User: What surface does this minibinder cover on its target, the flagellar protein FliJ from Paracoccaceae?

Target: MRWKRRGKTWLRRPDAMPARRRISALKLIQRIKQHEIDGFAARMTAIRAEQGALHQELEALQTRVETEGHVTSPEVAPYLAGFLRAVEARRTLLNEQLAALDKKAAGLEAQLLGSYREAKTNDAALDSSLDQQRQHETRQETAETEEIARNVYLRHRRT

Starting binder: MSKKKKKKKKKKILKIIKRYYKWSMELVEKALKKATSKKSASKAAEAEKIIKEEYKKAKKKLK

Predicted starting complex, target first:
Amino acid sequence: MRWKRRGKTWLRRPDAMPARRRISALKLIQRIKQHEIDGFAARMTAIRAEQGALHQELEALQTRVETEGHVTSPEVAPYLAGFLRAVEARRTLLNEQLAALDKKAAGLEAQLLGSYREAKTNDAALDSSLDQQRQHETRQETAETEEIARNVYLRHRRT
Amino acid sequence: MSKKKKKKKKKKILKIIKRYYKWSMELVEKALKKATSKKSASKAAEAEKIIKEEYKKAKKKLK
């Protein structure tokens, strides 16, 4: 805590102490927001990988049905109702899993965007506070230098 | 068609049906393992029942 001289009385310097606490808080928030962003991004990557695997399974199923699943003989056809139902059961499940992942990805994307916007707002506040602190420190350094020079001058006058 | 040629044709047809049976069971097992809804599980279980009944009938008729 710094003290500033003002006339006949000593007063606390209010500007230096609140600004340091604000900068520390904004830096902490910045770290928290970056951690949130990294977490959402990692979870999104995992979901996109799962979506890709399910899309590949759907494509593989469709390709195999088109190349191997057509009825070629009236002697075989009576025994394929179960096969057609199995294909449809598998396609239905894969599409349900994709729909659930799509919804999960959309939710995470919204959270990621929200955290990113909050981080940008916090970055701007931090930059502004750091700039104000630099300006304040420069004024103090100039005032201290001028006071030292005056004291040196006054000492030499006496002597 | 000779007796030997007819038996060879039945064996060939049964081999094709067995290939579809194996593939169908693979699809149903994957669907049952991953089923997340009662509707999906019921659909896969019904398909399994039909697949097994059809293969049993094919083995009996084409033996």
């Amino acid at each position: 805590m710094r003290w500033k001289r003002r006339g006949k009385t000593w007063l606390r310097r209010p500007d230096a102490m609140p600004a340091r606490r604000r900068i520390s808080a904004l830096k902490l928030i910045q770290r928290i927001k970056q951690h949130e962003i990294d977490g959402f991004a990692a979870r999104m990557t995992a979901i996109r990988a799962e979506q890709g695997a399910l899309h590949q399974e759907l494509e593989a199923l469709q390709t195999r049905v088109e190349t191997e699943g057509h009825v070629t003989s009236p002697e075989v056809a009576p025994y394929l109702a179960g096969f057609l139902r199995a294909v449809e059961a598998r396609r239905t499940l894969l599409n349900e899993q994709l729909a659930a992942l799509d919804k999960k990805a959309a939710g995470l994307e919204a959270q990621l965007l929200g955290s990113y916007r909050e981080a940008k707002t916090n970055d701007a506040a931090l930059d502004s506070s750091l700039d104000q602190q630099r300006q304040h420190e420069t004024r103090q350094e100039t005032a201290e230098t001028e006071e030292i020079a005056r004291n040196v001058y006054l000492r030499h006058r006496r002597t | 068609m000779s007796k030997k040629k007819k038996k060879k044709k039945k064996k060939k047809i049964l081999k094709i049906i067995k290939r579809y049976y194996k593939w169908s069971m693979e699809l149903v097992e994957k669907a049952l393992k991953k089923a997340t809804s009662k509707k999906s599980a019921s659909k896969a279980a019904e398909a399994e029942k039909i697949i097994k009944e059809e293969y049993k009938k094919a083995k009996k008729k084409l033996k």

Expert: Its two helices lie across two target helices and their connecting loop, roughly E57 to Q97. Nonpolar target residues such as V76, Y79, L80 and F83 sit among charged ones such as R64, E68, R85 and R90. All structures and outcomes here are computed, and none is measured.

User: I'll name changes in the binder, with their partners in the target. What about S37M, at a loop serine that grazes E96?

Expert: It ranks far lower than the start, with no reliable placement on the target. Methionine may suit this loop poorly, but such a faint contact doesn't explain the drop.

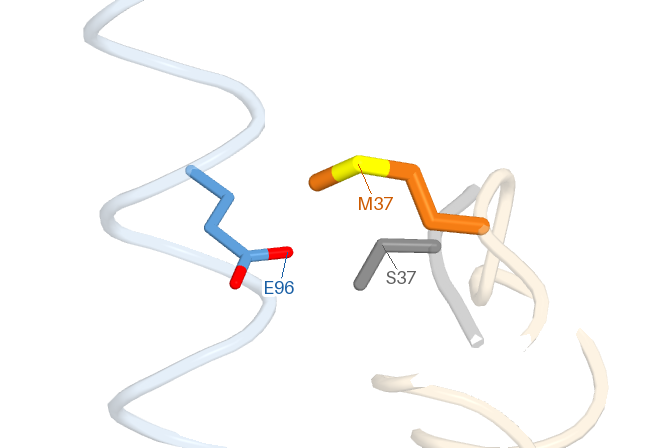
S37M overlaid on the earlier pose near target E96, with the old side chain gray, the new orange and target residues blue. In every panel, a dashed line is a polar contact in that particular model; the text goes by what most predictions agree on, which may be fewer bonds.

User: And A35L, A47I, I50L and K57L together? Loop residue A35 brushes L93. In helix 2, A47 rests on R85, I50 on G82 and R85, and K57 grazes Y79.

Expert: This mutant ranks much lower and has no dependable pose. Crowding is possible, but no single change can be blamed.

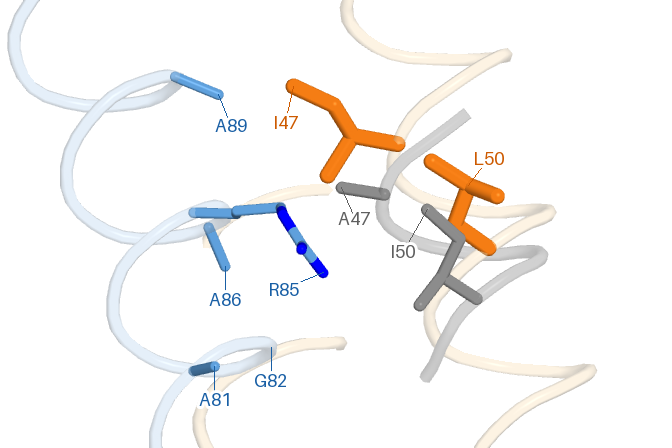
A47I and I50L by target G82, R85 and A86.

User: What of L27M, K30R, S40A and A58S? L27 contacts L61, A86, V87 and R90, and K30 leans on R90. S40 hydrogen-bonds to E96, and A58 meets Y79.

Expert: The ranking is far lower. M27 trades L61 for F83, R30 pairs with E57 but sits near the like-charged R90, and S58 hydrogen-bonds to Y79. A40 cannot keep the E96 bond, and binder E26 loses its salt bridge to R64. These losses may outweigh the gains.

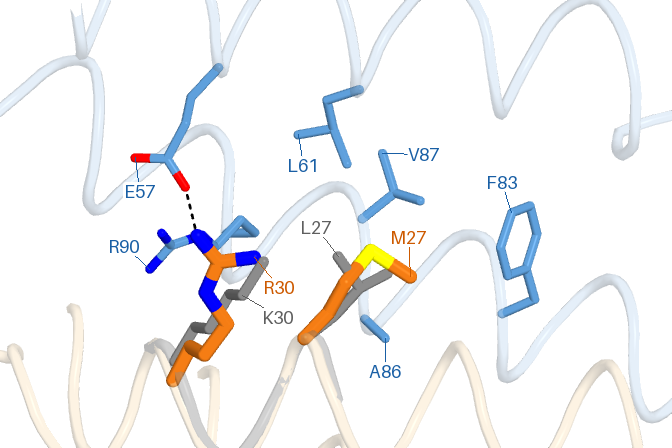
L27M and K30R among target E57, L61, F83 and R90.

User: How about Y20F, S24P, A31R and A44S? Y20 hydrogen-bonds to the E68 and H70 backbone and contacts G69, V76, L80 and F83. S24 meets F83. A31 skims A89, R90 and L93, and A44 skims A89.

Expert: They rank much lower, without a trustworthy pose. Proline inside helix 1 is one suspect, since it breaks backbone hydrogen bonding, but it isn't tested alone.

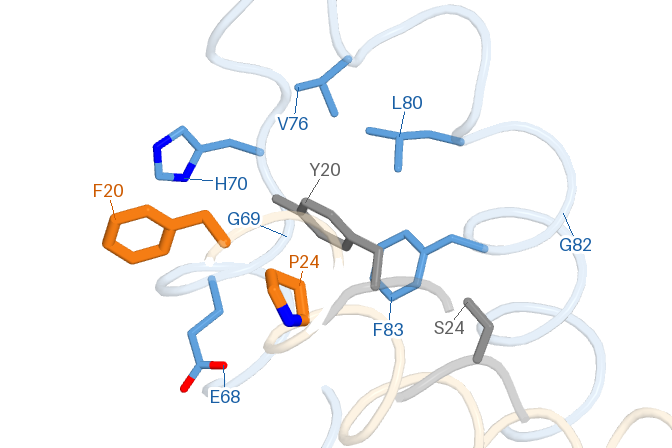
Y20F and S24P overlaid on the earlier pose by target E68, H70 and F83.

User: Does A35M alone matter, where the loop alanine brushes L93?

Expert: Yes, it ranks far lower. M35 finds no lasting partner. The loop may need a small residue here, though the contacts don't show why.

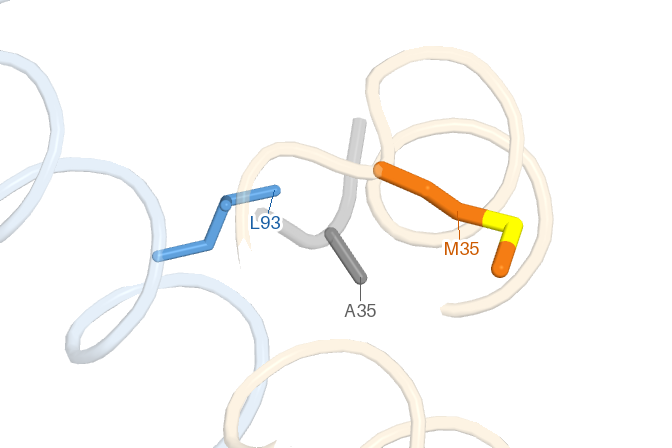
A35M near target L93.

User: I17 in helix 1 lies against V76 and Y79. What does I17L do?

Expert: The mutant ranks much lower. Leucine keeps Y79 but loses V76, and contacts farther along both binder helices disappear. Isoleucine branches closer to the backbone, which probably fits this patch better.

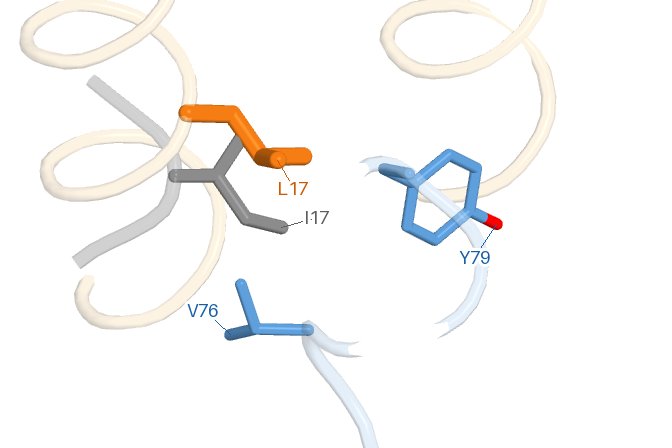
I17L with target V76 and Y79.

User: Consider K9E, Y20F, L27F and E46N. K9 and E46 form salt bridges with E75 and R85, Y20 bonds to the target backbone, and L27 sits by L61 and V87.

Expert: This set ranks far lower, with no credible placement. It removes two charge pairs and a hydroxyl, any of which could matter.

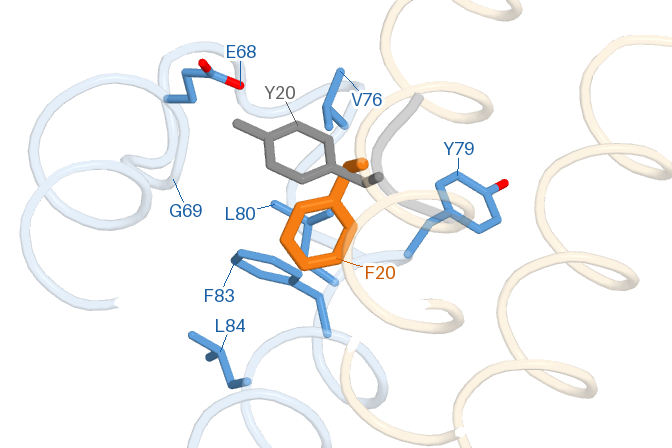
Y20F overlaid on the earlier pose near target E68, L80 and F83.

User: What about L27F, at that same site, with K34Y, I51L and E54N? K34 grazes L93 and Q97, and I51 meets G82. E54 contacts Y79 and A81 and hydrogen-bonds to the A81 and G82 backbone.

Expert: Again it ranks much lower. F27 adds F83, Y34 rests on L93 and L51 keeps G82, but N54 retains only Y79. Losing the backbone bonds, along with binder E26's bridge to R64, may cost more than the packing adds.

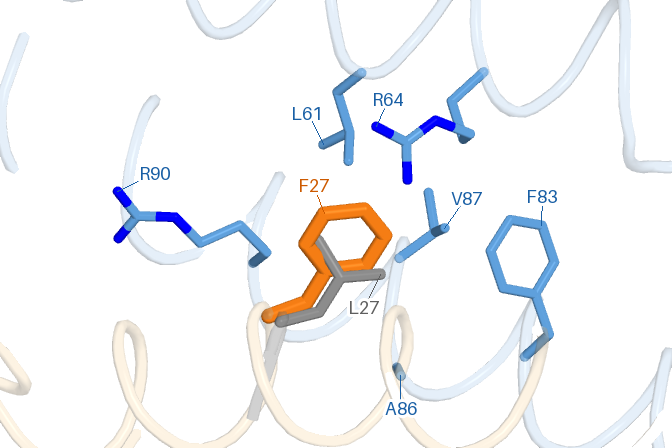
L27F among target L61, F83, V87 and R90.

User: And K43Q, I50L, E54I and K61V? K43 pairs with E88, contacts A89 and hydrogen-bonds to T92. I50 covers G82 and R85, E54 bonds to the backbone, and K61 brushes Y79.

Expert: These rank far lower. Q43 only rests on A89 and T92, L50 on R85 and I54 on Y79, while V61 has no stable partner. Helix 2 plausibly suffers from losing its polar anchors.

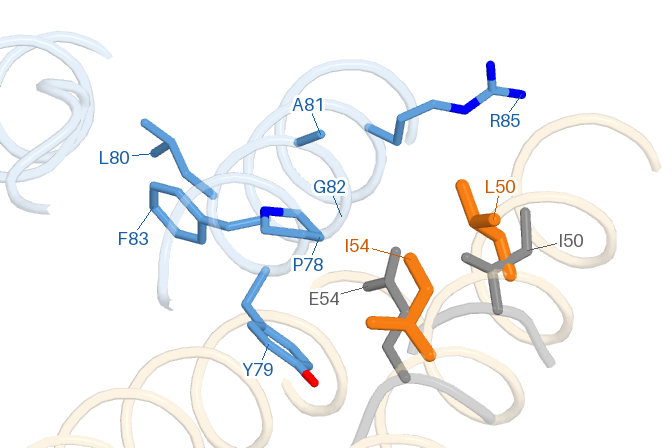
E54I and I50L near target Y79, A81, G82 and R85.

User: What if I50V alone shortens the side chain over G82 and R85?

Expert: It ranks much lower. Valine keeps R85 but misses G82, and binder E54 loses its bond to A81. Glycine has no side chain, so isoleucine's reach probably helps fill the space above it.

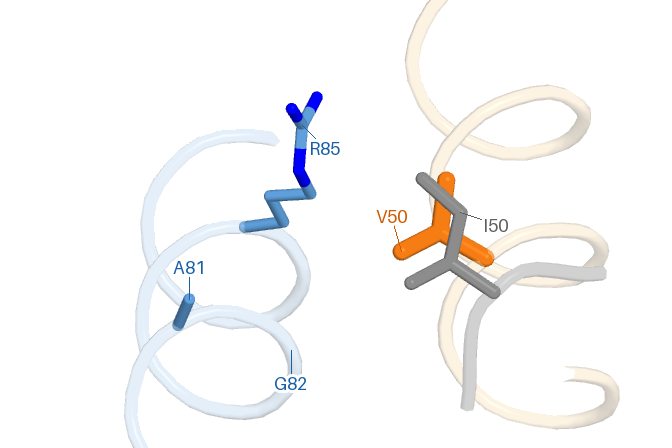
I50V by target A81, G82 and R85.

User: V28 in helix 1 touches A86. How does V28P fare?

Expert: Far lower in rank, with no reliable pose. Proline likely distorts the helix.

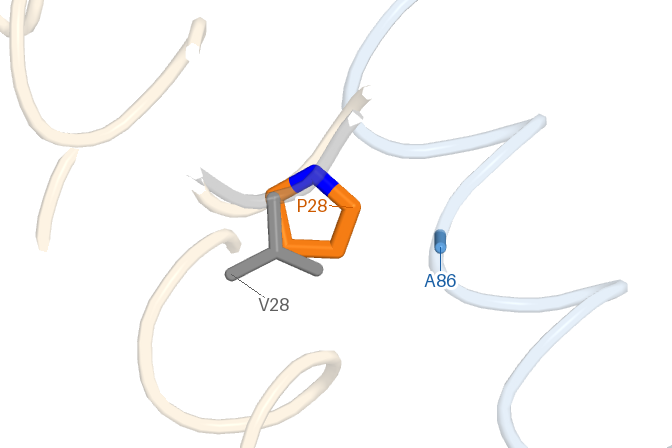
V28P overlaid on the earlier pose at target A86.

User: And I50E, putting an acid where isoleucine meets G82 and R85?

Expert: That ranks much lower too. E50 forms a salt bridge with R85 but, like valine, loses G82, and binder E54 again loses its A81 bond. Shape seems to matter more than charge here.

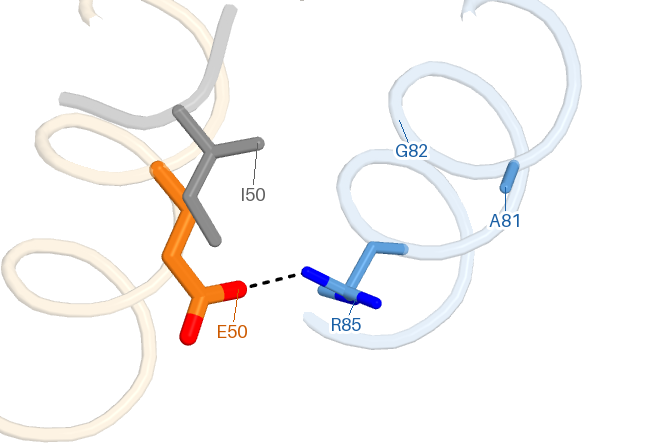
I50E beside target G82 and R85.

User: Take W23R, K43A, E46Q and K57V. W23 spans R64, V65, E68 and F83. K43 and E46 pair with E88 and R85, and K57 grazes Y79.

Expert: The mutant ranks far lower. R23 pairs with E68 but gives up the other contacts, while A43, Q46 and V57 hardly reach the target. The missing helix 2 salt bridges may contribute.

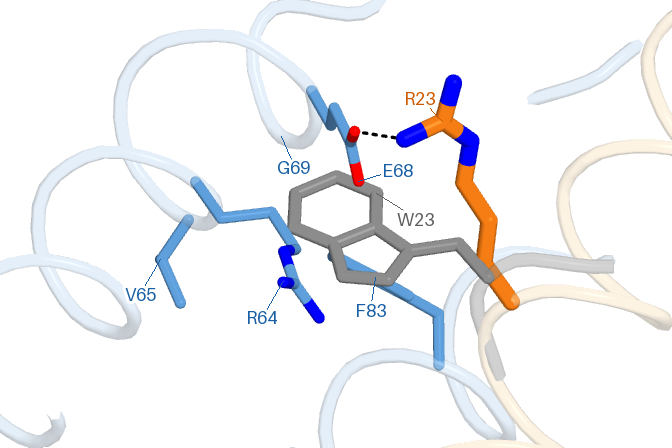
W23R near target R64, E68 and F83.

User: What about A31E, where alanine skims A89, R90 and L93?

Expert: It ranks much lower. E31 pairs with R90 and meets L93, but binder L27 loses R90, E26 loses R64 and S40 loses its E96 bond. A long side chain here may displace its neighbours.

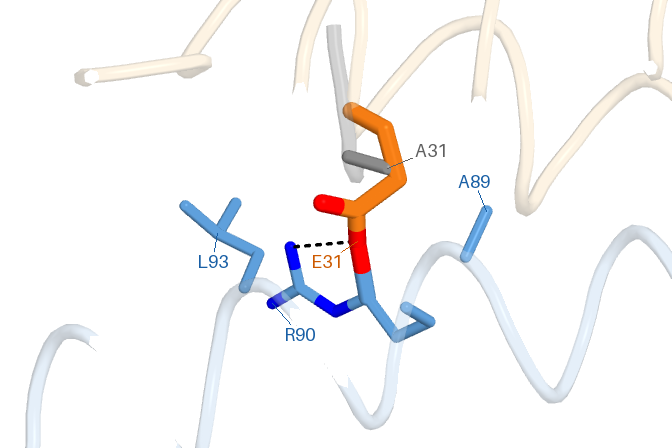
A31E among target A89, R90 and L93.

User: And K57I, where lysine just brushes Y79?

Expert: It ranks about level and isn't kept. I57 also merely brushes Y79, suggesting a peripheral position. The starting binder remains the working design.

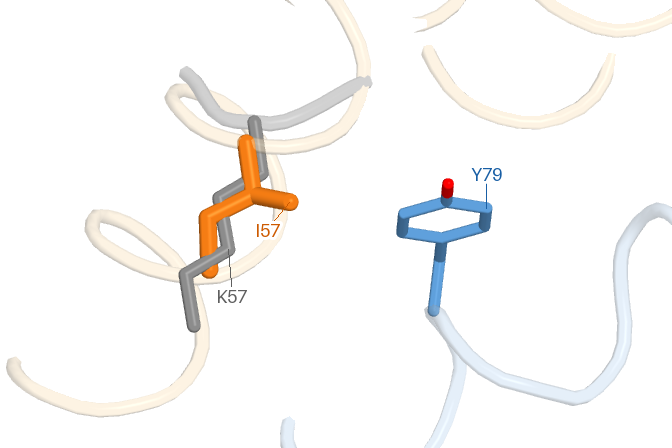
K57I near target Y79.

User: What does K34E do, where the helix 1 lysine grazes L93 and Q97?

Expert: It ranks higher and becomes the working design. E34 forms a salt bridge with R90, rests on L93 and hydrogen-bonds to Q97. It probably reaches R90 without the crowding suspected at binder position 31.

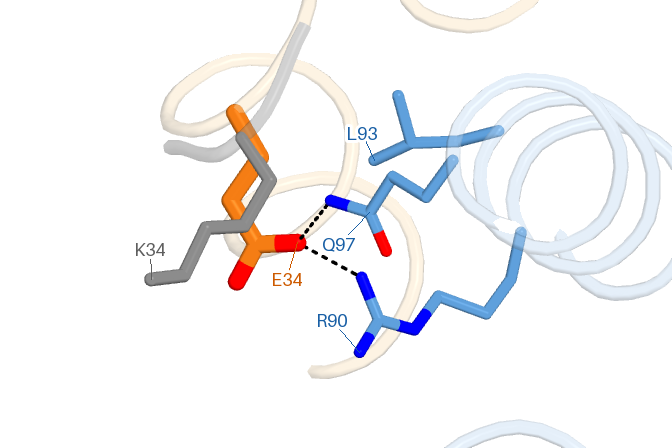
K34E with target R90, L93 and Q97.

User: On that design, what about Y20W, W23D, S24G and A31S? Y20 bonds to the E68 backbone and contacts G69, L80 and F83. W23 spans R64, V65, E68 and F83, S24 meets F83, and A31 skims A89, R90 and L93.

Expert: This mutant ranks higher, and all four changes join the working design. W20 hydrogen-bonds to E68 and lies against V76, Y79 and L80. D23 pairs with R64 and touches F83, and binder R19 now pairs with E68. G24 and S31 make only faint contacts. Shrinking position 23 may make room for W20, but the credit can't be divided.

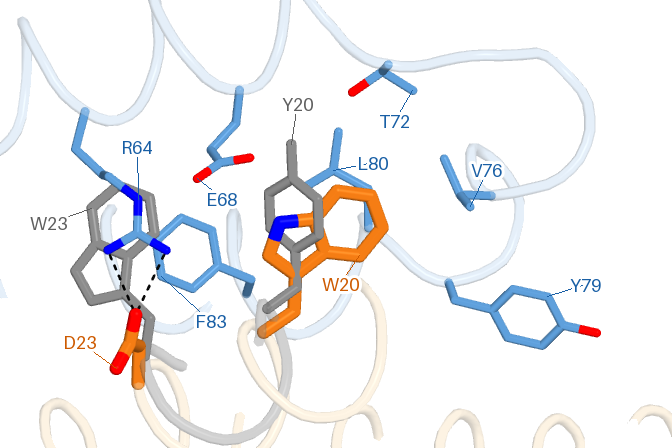
Y20W and W23D among target R64, E68, V76, Y79, L80 and F83.

User: A47 in helix 2 now rests on R85 and A86. What about A47L?

Expert: It ranks lower than the working design and is dropped. L47 keeps only R85. Binder E54 gains a bridge to R85, but S37, K39 and S40 lose contacts with target E96, T92 and L93. The extra bulk may tilt helix 2.

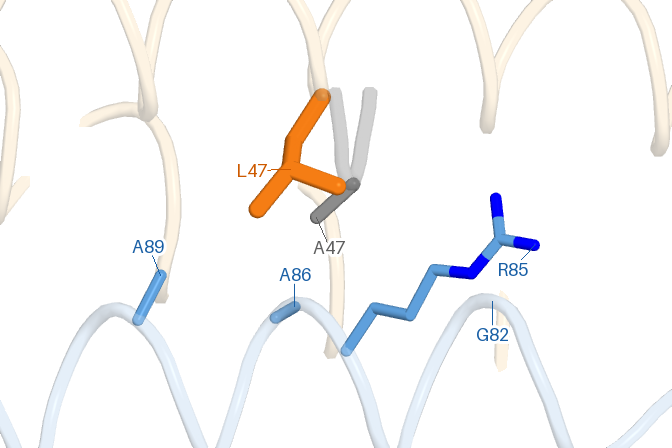
A47L near target R85 and A86.

User: Which design is best overall?

Expert: The one with Y20W, W23D, S24G, A31S and K34E, which ranks higher than the start and has a confidently predicted interface.

Final binder: MSKKKKKKKKKKILKIIKRWYKDGMELVEKSLKEATSKKSASKAAEAEKIIKEEYKKAKKKLK

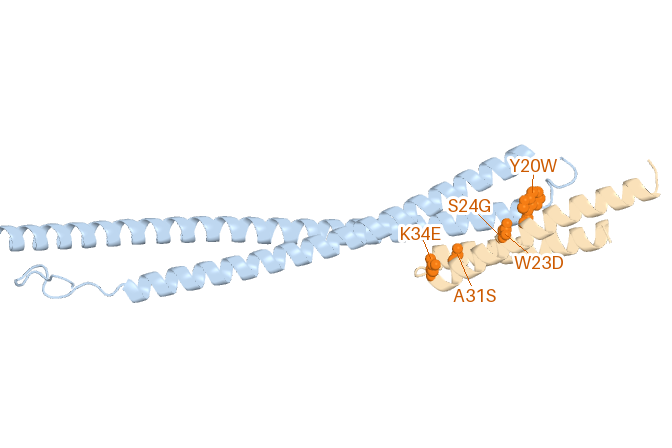
The final complex, with the target pale blue, the binder pale orange and changed side chains as orange spheres.

User: So what does this target want from a binder?

Expert: The predictions favor closely fitted nonpolar side chains: binder I17 and W20 at target Y79 and its neighbours, L27 by L61 and V87, and I50 over G82. Around them, they favor binder acids at 23, 34 and 46 facing target R64, R90 and R85, with K9 and R19 facing E75 and E68. Binder E54 bonds to the target's A81 and G82 backbone, and S37 and S40 to its E96. Support is firmest for binder I17, E34 and I50, where single changes isolate the effect.

The predictions disfavor proline within helix 1, bulky residues at binder positions 31, 35, 37 and 47, and salt bridges gained at the expense of packing.